Researcher: The target is YoeB, a putative mRNA interferase. What is the site like?

Modeller: It combines strand, helix and loop residues, with an acidic stretch beside hydrophobic side chains and several lysines. All structures and outcomes here are model predictions, untested by experiment.

Researcher: The binder is an antibody Fv, numbered sequentially along each chain.

The target sequence is MSLYNLKFTKKSFKDFQKLKSEKLDNKARKLWTELKNNPRPISSEKLVGNLKGCYSLRINIKHRLIYEIFEDEKIVLIISLSGHYE

The starting design is VH: EVQLVESGGGLVKPGGSLRLSCAASGFTFSSFSMNWVRQAPGKGLEWVGRIEPKSSGGPTDYAAPVKGRFTISRDDSKNTLYLQMNSLKSEDTAVYYCTTSVKWSEDSPAKNYWGQGTLVTVSS VL: QSVLTQPPSVSGAPGQRVTISCTGSSSNIEDYIYVYWYQQLPGTAPKLIIYGNNKRPSGVPDRFSASKSGPSASLAITGLQAEDEADYYCQSRAIRGSGALVFGTGTKVTVL

Co-folded model of the target and the binder:
């Protein structure tokens, strides 16, 4: 029933502008809209190391959506939308 | 009436072990992230660790000073939170509180519950 | 790393206003990180008085208010009363890693 609220870091906001210029903005929107309903879709990957506690969804071969879930506040924090980490 | 009641505190020698329990009643325990927070005598609040609901996968997280020595678990059928403390040190001396995370949303005002605390003294 | 600094003490006479600052030592208080405030009366467990930066739980008087701006948060108590004499803690959350809860250093409020 309850949807998660999306929040964006300064980095992810900048990354989204870059994705717009690469015509990947609709793909990114579709992915994070799905996270509002299900923050742990089957396609998400739990990250380790420097990004422990975060999750990843692939946007394309170059870019990943990196996010964290604040379960108690029902927030999905979009950390990054650009580059491949680890 | 909501209650969180800690038990199991006491005096223990350095290197020893102790298990704290926190009995919950009056709310849906299984839906809350649960925390242990400690307070050394005359000092401030220090987060010890958290266990999330099983509906979120039940992950645990710990503060650096206790990682590898302390283990948090929960038994939702008994509405009970546990803290297993091993390899205790004098700096672990504190009142240990069982508390929920602050649970709220745009449509739901905050719920946050605390127990009265149980004293753990680590001394020769 | 994540440290929330508060003044050790503040004081005021009955009826006055006091404020308590809460500042991240590494500017870790971001727009998307909520700040919480707890009151701890002597000999008791902490009690939530502010959540979500500026919201009050049911039963908390409206003379308690809070705000957050940039790396800083502030709790204000107006109409100071004797029962407000307590320790006050801000609390935020670390992003990434363990998602540790980070409590402020604590402020003792004294009513003169």
């Amino acid at each position: 029933m309850s949807l998660y609220n999306l929040k964006f870091t300064k980095k992810s906001f900048k990354d989204f502008q870059k994705l717009k210029s690469e015509k990947l903005d609709n793909k990114a929107r579709k992915l994070w809209t799905e996270l509002k309903n299900n923050p742990r879709p089957i396609s998400s990957e739990k990250l380790v190391g420097n990004l422990k506690g975060c999750y990843s969804l692939r946007i394309n071969i170059k870019h990943r959506l990196i996010y964290e879930i604040f379960e108690d506040e029902k927030i999905v924090l979009i950390i990054s939308l650009s580059g491949h980490y680890e | 009436e909501v209650q969180l009641v800690e038990s199991g505190g006491g005096l223990v020698k350095p290197g020893g072990s102790l298990r704290l329990s926190c009995a919950a009643s009056g709310f849906t325990f299984s839906s809350f992230s649960m925390n242990w927070v400690r307070q050394a005598p005359g000092k401030g609040l220090e987060w010890v660790g958290r266990i999330e609901p099983k509906s979120s996968g039940g992950p645990t997280d710990y503060a650096a000073p206790v990682k590898g020595r302390f283990t948090i678990s929960r038994d939702d059928s008994k509405n009970t939170l546990y803290l297993q403390m091993n390899s205790l040190k004098s700096e672990d001396t504190a009142v240990y509180y069982c508390t929920t995370s602050v649970k709220w949303s745009e449509d739901s005002p905050a719920k946050n519950y605390w127990g009265q605390g149980t004293l753990v003294t680590v001394s020769s | 790393q994540s440290v929330l600094t508060q003044p050790p003490s503040v004081s005021g006479a009955p009826g006055q206003r006091v404020t308590i600052s809460c500042t991240g030592s590494s500017s870790n208080i971001e727009d998307y990180i909520y700040v919480y405030w707890y009151q701890q009366l002597p000999g008791t467990a902490p009690k939530l008085i502010i959540y979500g930066n500026n919201k009050r739980p049911s039963g908390v008087p409206d003379r308690f208010s809070a705000s957050k701006s940039g790396p800083s948060a502030s709790l204000a108590i107006t109409g100071l009363q004797a029962e407000d004499e307590a320790d006050y803690y801000c609390q935020s959350r670390a992003i990434r890693g363990s998602g540790a809860l980070v409590f402020g250093t604590g402020t003792k409020v004294t009513v003169l």

Each round mutates the parent, the best design so far. The first mutation is VL G97F in CDR-L3, where the glycine makes a backbone hydrogen bond with target Lys52. Would this variant bind less well than the parent?

Modeller: No, it is predicted to bind about as well, so the parent stays. Phe97 lacks that bond and only grazes target Glu68, suggesting the bond is dispensable.

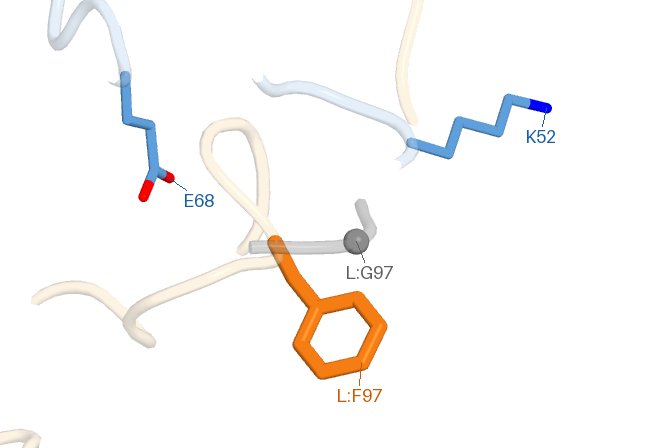
VL G97F near target Lys52 and Glu68, with the old side chain gray, the new one orange and target residues blue. Dashes in these pictures mark polar contacts in a single prediction; only those that persist from model to model count as bonds in the text.

Researcher: Next come VL Y32E, I33N, Y34L and R93Q. Tyr32 rests on target Lys7, Thr9 and Leu77, Tyr34 on Glu73 and Ile75, and both Ile33 and Arg93 on Phe70. Any binding benefit?

Modeller: None. The set is a large predicted liability and is dropped. No reliable pose emerges. Removing two rings and adding polar groups may spoil the packing, but no single mutation can be blamed.

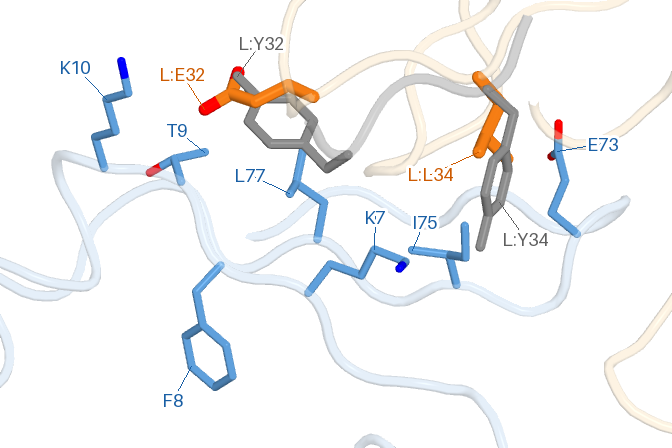
VL Y32E and Y34L overlaid on the parent's pose, near target Lys7, Thr9, Glu73, Ile75 and Leu77.

Researcher: Take VL Y34L with G97D, changing the ring on target Glu73 and Ile75 and the glycine bonded to target Lys52. Is binding lower or higher?

Modeller: Lower, by prediction, so neither is kept. The pose is uncertain. Leucine may cover less surface than tyrosine, or aspartate may sit badly near target Glu68.

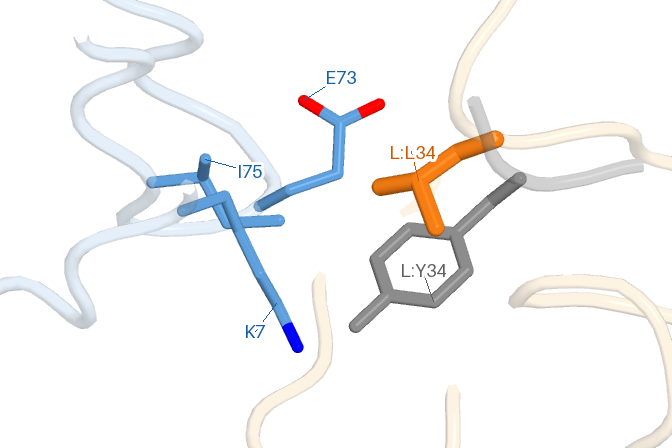
VL Y34L beside target Lys7, Glu73 and Ile75.

Researcher: VL Ile95 in CDR-L3 only brushes target Glu68, Phe70 and Leu77. Say what I95Y does to the interaction.

Modeller: Nothing notable; the modelled interaction holds, and so does the parent. Tyr95 just grazes Glu68, while VL Arg96 loses its backbone hydrogen bond to that residue. The ring apparently finds nothing extra to grip.

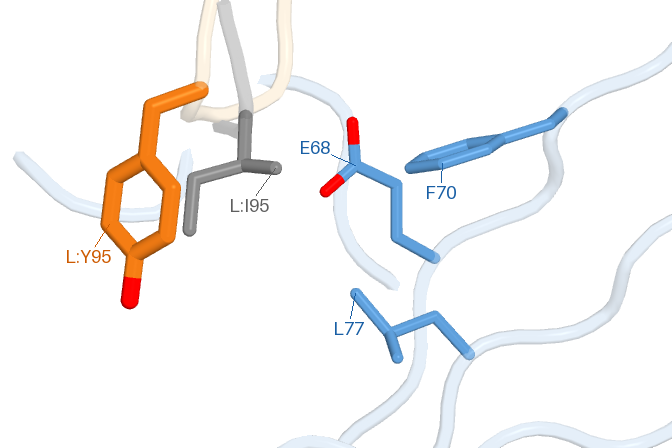
VL I95Y near target Glu68, Phe70 and Leu77.

Researcher: VH Val102 in CDR-H3 makes only glancing contact with target Asp72. For binding, is V102N an upgrade or a downgrade?

Modeller: A large predicted downgrade, so valine stays. The variant cannot be placed with confidence. So slight a contact doesn't explain that; valine may instead support the loop's shape.

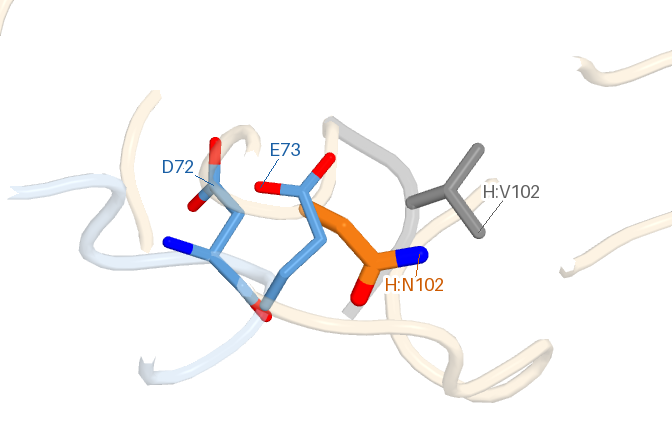
VH V102N overlaid on the parent's pose, near target Asp72 and Glu73.

Researcher: On either side, VH Ser101 packs against and hydrogen-bonds to target Asp72, while VH Lys103 hardly reaches it. What consequence do S101T and K103H have?

Modeller: Predicted binding becomes weaker, and both are discarded. No dependable pose is found. Threonine's extra methyl could crowd the hydrogen bond, or histidine could give up useful positive charge near the aspartate.

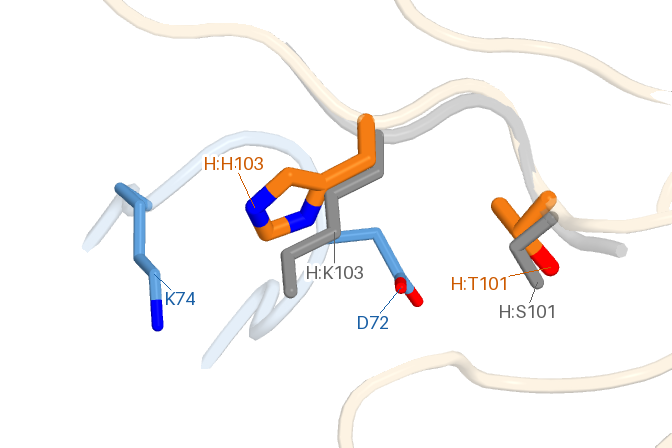
VH S101T and K103H near target Asp72 and Lys74.

Researcher: Now combine VH K103S with VL Y32F, Y34E and Y36R. Lys103 skims target Asp72, Tyr32 covers Lys7, Thr9 and Leu77, Tyr34 covers Glu73 and Ile75, and Tyr36 hydrogen-bonds to Glu73. Would this bind less well?

Modeller: Yes, far less well in the prediction, so the parent stands. The pose is unresolved. A glutamate next to target Glu73 could be repelled, though that is only one suspect among four.

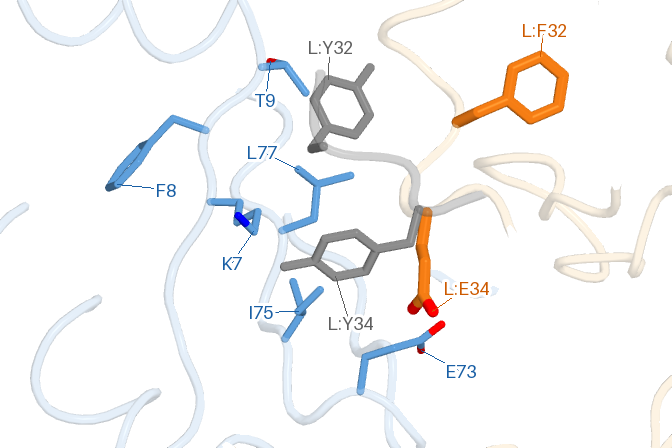
VL Y32F and Y34E overlaid on the parent's pose, near target Lys7, Thr9, Glu73, Ile75 and Leu77.

Researcher: Back to VH Val102, at the fringe of target Asp72. Any binding benefit from V102A?

Modeller: None. It is predicted to do great harm, gives no trustworthy pose and is dropped. Since both polar asparagine and small alanine fare badly, valine's branched, hydrophobic bulk probably helps organize CDR-H3.

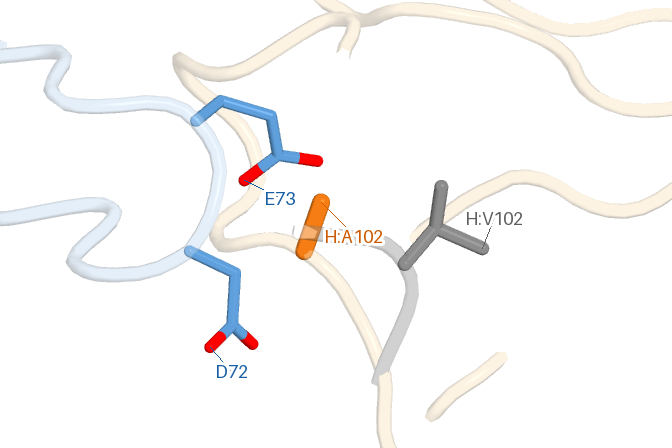
VH V102A overlaid on the parent's pose, near target Asp72 and Glu73.

Researcher: VH Glu52 in CDR-H2 lightly touches target Arg40 and Glu71. Is binding lower or higher after E52K?

Modeller: Higher, according to the model, and this becomes the parent. VH Lys52 forms a salt bridge with Glu71. Reversing the charge likely turns repulsion into attraction, enough to outweigh having Arg40 nearby.

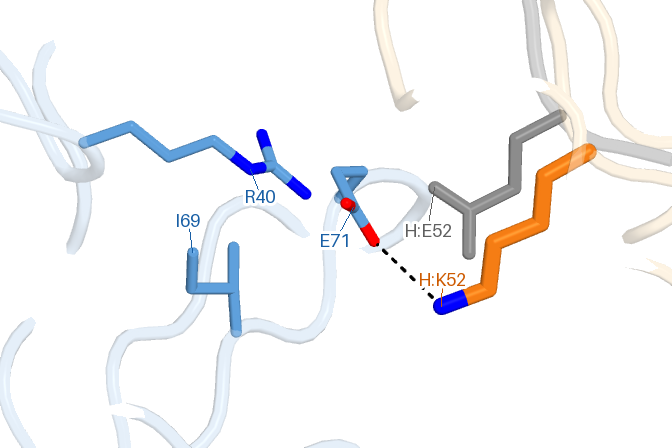
VH E52K near target Arg40, Ile69 and Glu71.

Researcher: In this parent, VH Ser105 lies against target Lys74 and VH Asp107 hydrogen-bonds to Ser2. VL Tyr36 bonds to Glu73, while VL Arg93 salt-bridges Glu73 and leans on Phe70. Say what VH S105N and D107P do together with VL Y36R and R93K.

Modeller: They greatly loosen the predicted interaction and are not kept. The model settles on no clear pose. Proline might distort CDR-H3, or arginine might fit poorly in the tyrosine's place despite its attractive charge.

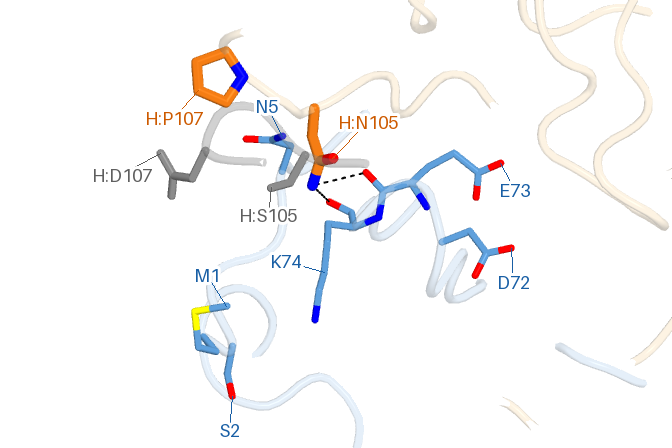
VH S105N and D107P, with target residues including Ser2, Asp72, Glu73 and Lys74.

Researcher: VL Tyr34 packs against target Glu73 and Ile75, and VL Tyr36 hydrogen-bonds to Glu73. Is Y34I with Y36H an upgrade or a downgrade?

Modeller: A steep downgrade in computed binding, so both tyrosines remain. The placement is unreliable. Isoleucine lacks the flat ring, and histidine may be too short to reach Glu73; either could matter.

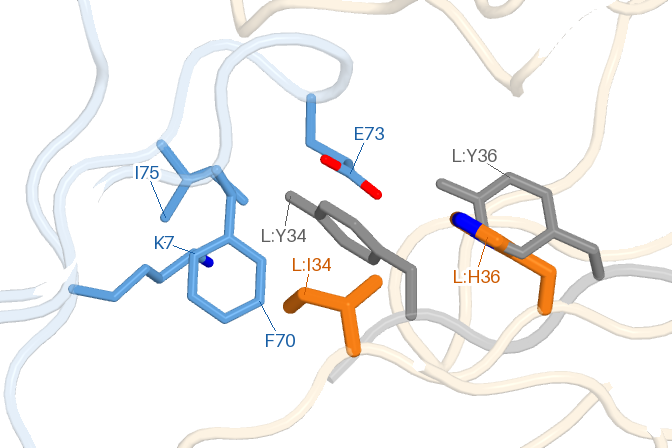
VL Y34I and Y36H near target Lys7, Phe70, Glu73 and Ile75.

Researcher: VH Ser105 touches target Lys74, and VL Tyr32 now sits on target Thr9 and Leu77. What follows from VH S105Y with VL Y32L?

Modeller: Binding is expected to become much weaker, and the pair is dropped. With no firm pose, the cause is open: crowding at 105, lost ring packing at 32, or both.

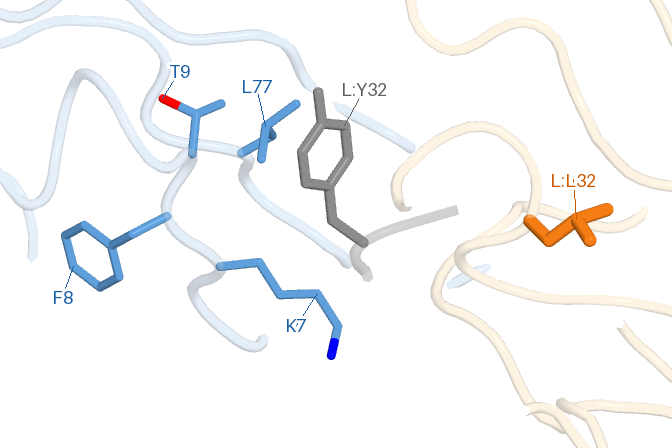
VL Y32L overlaid on the parent's pose, near target Lys7, Phe8, Thr9 and Leu77.

Researcher: VH Ser56 now just skims target Arg40 and Glu71. VH Trp104 makes a backbone hydrogen bond with target Asp72 and packs against Glu73. Would S56V with W104K bind less well?

Modeller: No, it is predicted to bind better and becomes the parent. Val56 packs against Arg40 and Glu71, while Lys104 merely brushes target Leu3. The pose shifts: VH Ser31 gains a backbone hydrogen bond to target Lys74, and VH Phe32 meets Leu3 and Lys74. The VH Lys52 salt bridge and the VL Tyr32 packing are lost. Valine may suit the nonpolar stems of those charged side chains, but the two mutations' effects cannot be separated.

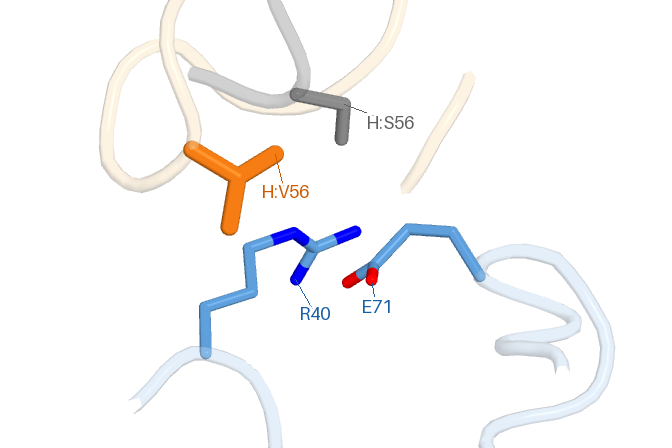
VH S56V beside target Arg40 and Glu71.

Researcher: Here VH Lys52 packs against target Glu71, close to the like-charged Arg40. VH Lys103 touches target Leu3 and Lys74, and hydrogen-bonds to Asn5 and the Leu3 backbone. Any benefit from K52N with K103Y?

Modeller: None. They are a serious predicted liability and are discarded. Asn52 still touches Glu71, but Tyr103 keeps only Lys74. The pose moves again, undoing the VH Ser31 and Phe32 contacts. VH Arg50 gains a salt bridge to target Asp72 and VL Tyr32 regains Thr9, apparently too little to offset the lost contacts and positive charges.

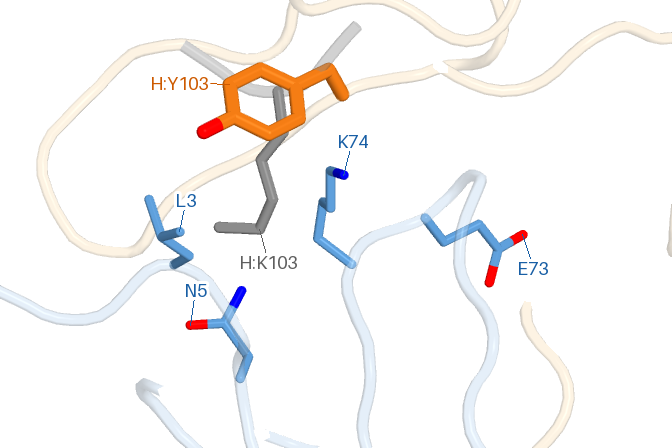
VH K103Y near target Leu3, Asn5, Glu73 and Lys74.

Researcher: VH Val56 nestles against target Arg40 and Glu71. Is binding lower or higher after V56R?

Modeller: Much lower, as modelled, so valine is retained. No convincing pose appears. Arginine could in principle pair with Glu71, but its bulk and charge probably conflict with Arg40, where serine and valine are small and neutral.

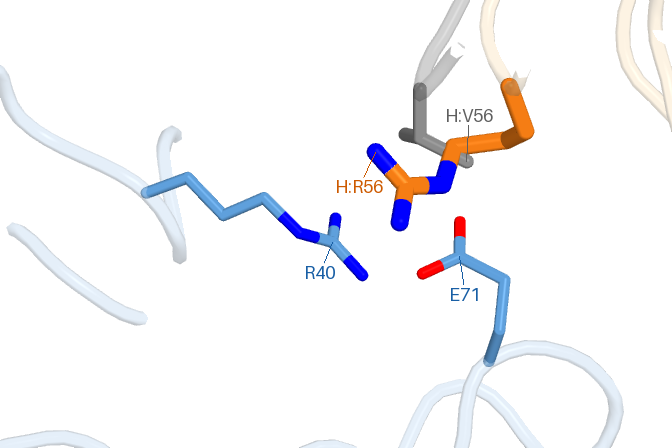
VH V56R beside target Arg40 and Glu71.

Researcher: Consider VH K104W with VL I33L, R93K and A94R. Lys104 grazes target Leu3, and Ile33 packs against Lys7, Phe70 and Ile75. Arg93 touches Phe70 and salt-bridges Asp72 and Glu73, while Ala94 brushes Glu68 and Phe70. Say what these do to the interaction.

Modeller: They tighten it in the prediction, giving a new parent. Trp104 recovers its backbone bond with Asp72 and its packing on Glu73. Leu33 touches Lys7, Phe70 and Glu73, Lys93 keeps both salt bridges and Phe70, and Arg94 only skims Glu68. As the pose shifts, the VH Ser31 and Phe32 contacts go, but three bonds return: VH Lys52 to Glu71, VH Ser101 to Asp72 and VL Tyr36 to Glu73. Fuller engagement of the acidic stretch is the likely reason, with no one mutation earning the credit.

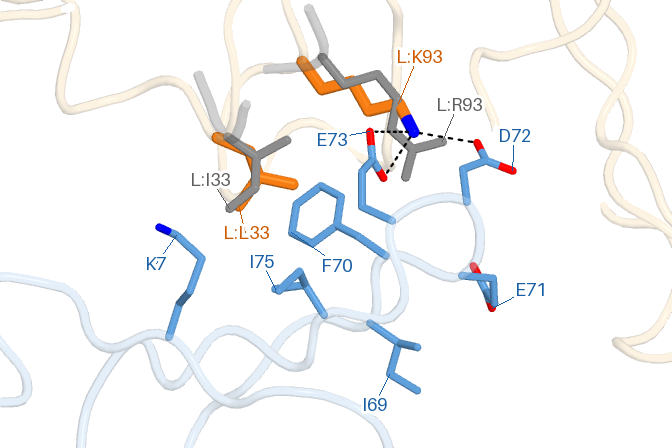
VL R93K and I33L near target Lys7, Phe70, Asp72, Glu73 and Ile75.

Researcher: VH Asp107 in CDR-H3 now has no lasting contact with the target. Is D107N an upgrade or a downgrade?

Modeller: Neither; it is a sideways move in predicted binding, and the parent stays. Asn107 makes no stable contact either, which probably explains why the charge matters little.

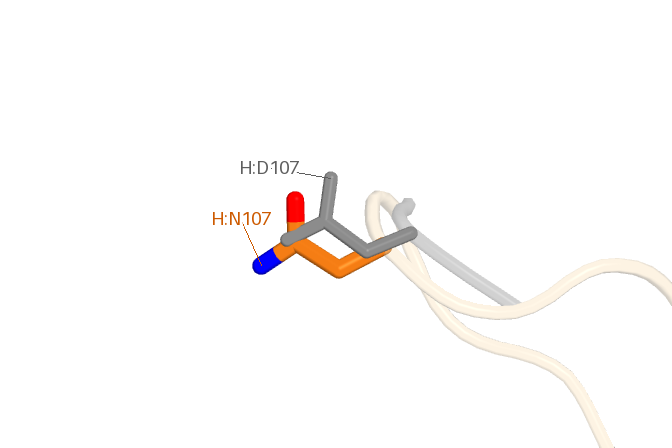
VH D107N, with no target residue close enough to be drawn.

Researcher: Which design is best overall?

Modeller: The parent from round sixteen, carrying VH E52K and S56V and VL I33L, R93K and A94R, with VH Trp104 restored. It is predicted to bind far better than the start, through a confidently modelled interface.

Its sequence is VH: EVQLVESGGGLVKPGGSLRLSCAASGFTFSSFSMNWVRQAPGKGLEWVGRIKPKSVGGPTDYAAPVKGRFTISRDDSKNTLYLQMNSLKSEDTAVYYCTTSVKWSEDSPAKNYWGQGTLVTVSS VL: QSVLTQPPSVSGAPGQRVTISCTGSSSNIEDYLYVYWYQQLPGTAPKLIIYGNNKRPSGVPDRFSASKSGPSASLAITGLQAEDEADYYCQSKRIRGSGALVFGTGTKVTVL

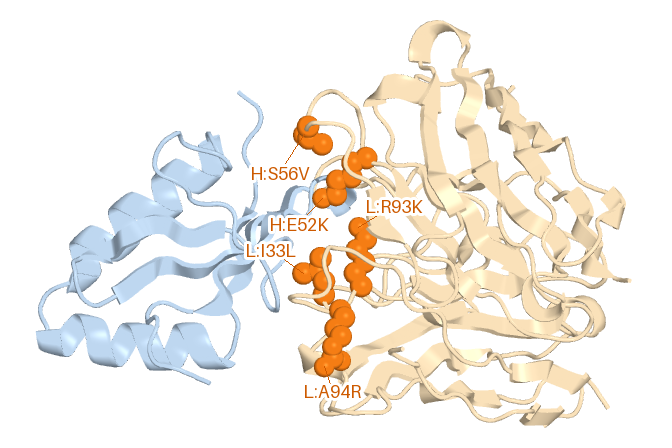
The final complex, with the target pale blue, the binder pale orange and side chains that differ from the start as orange spheres.

Researcher: What does this target want from a binder?

Modeller: The predictions favor positive charges and hydrogen-bond donors around its acidic stretch. VH Lys52, the only gain isolated by a single mutation, pairs with Glu71. VH Ser33, Ser101 and the Trp104 backbone hold Asp72, VL Tyr36 bonds to Glu73, and VL Lys93 bridges both.

Alongside, they favor hydrophobic or aromatic packing: VL Leu33 on target Phe70, Tyr34 on Lys7 and Glu73, and Ile95 on Leu77. At the edges, VL Glu30 pairs with target Lys10, and a compact, neutral residue at VH 56 suits target Arg40.

They argue against arginine at VH 56 and against alanine or asparagine at VH 102, however little the valine touches. Replacing VL Tyr32, Tyr34 or Tyr36 also looks risky, although those changes always come in combinations. Extra aromatic bulk at VL 95 or 97 brings no predicted gain.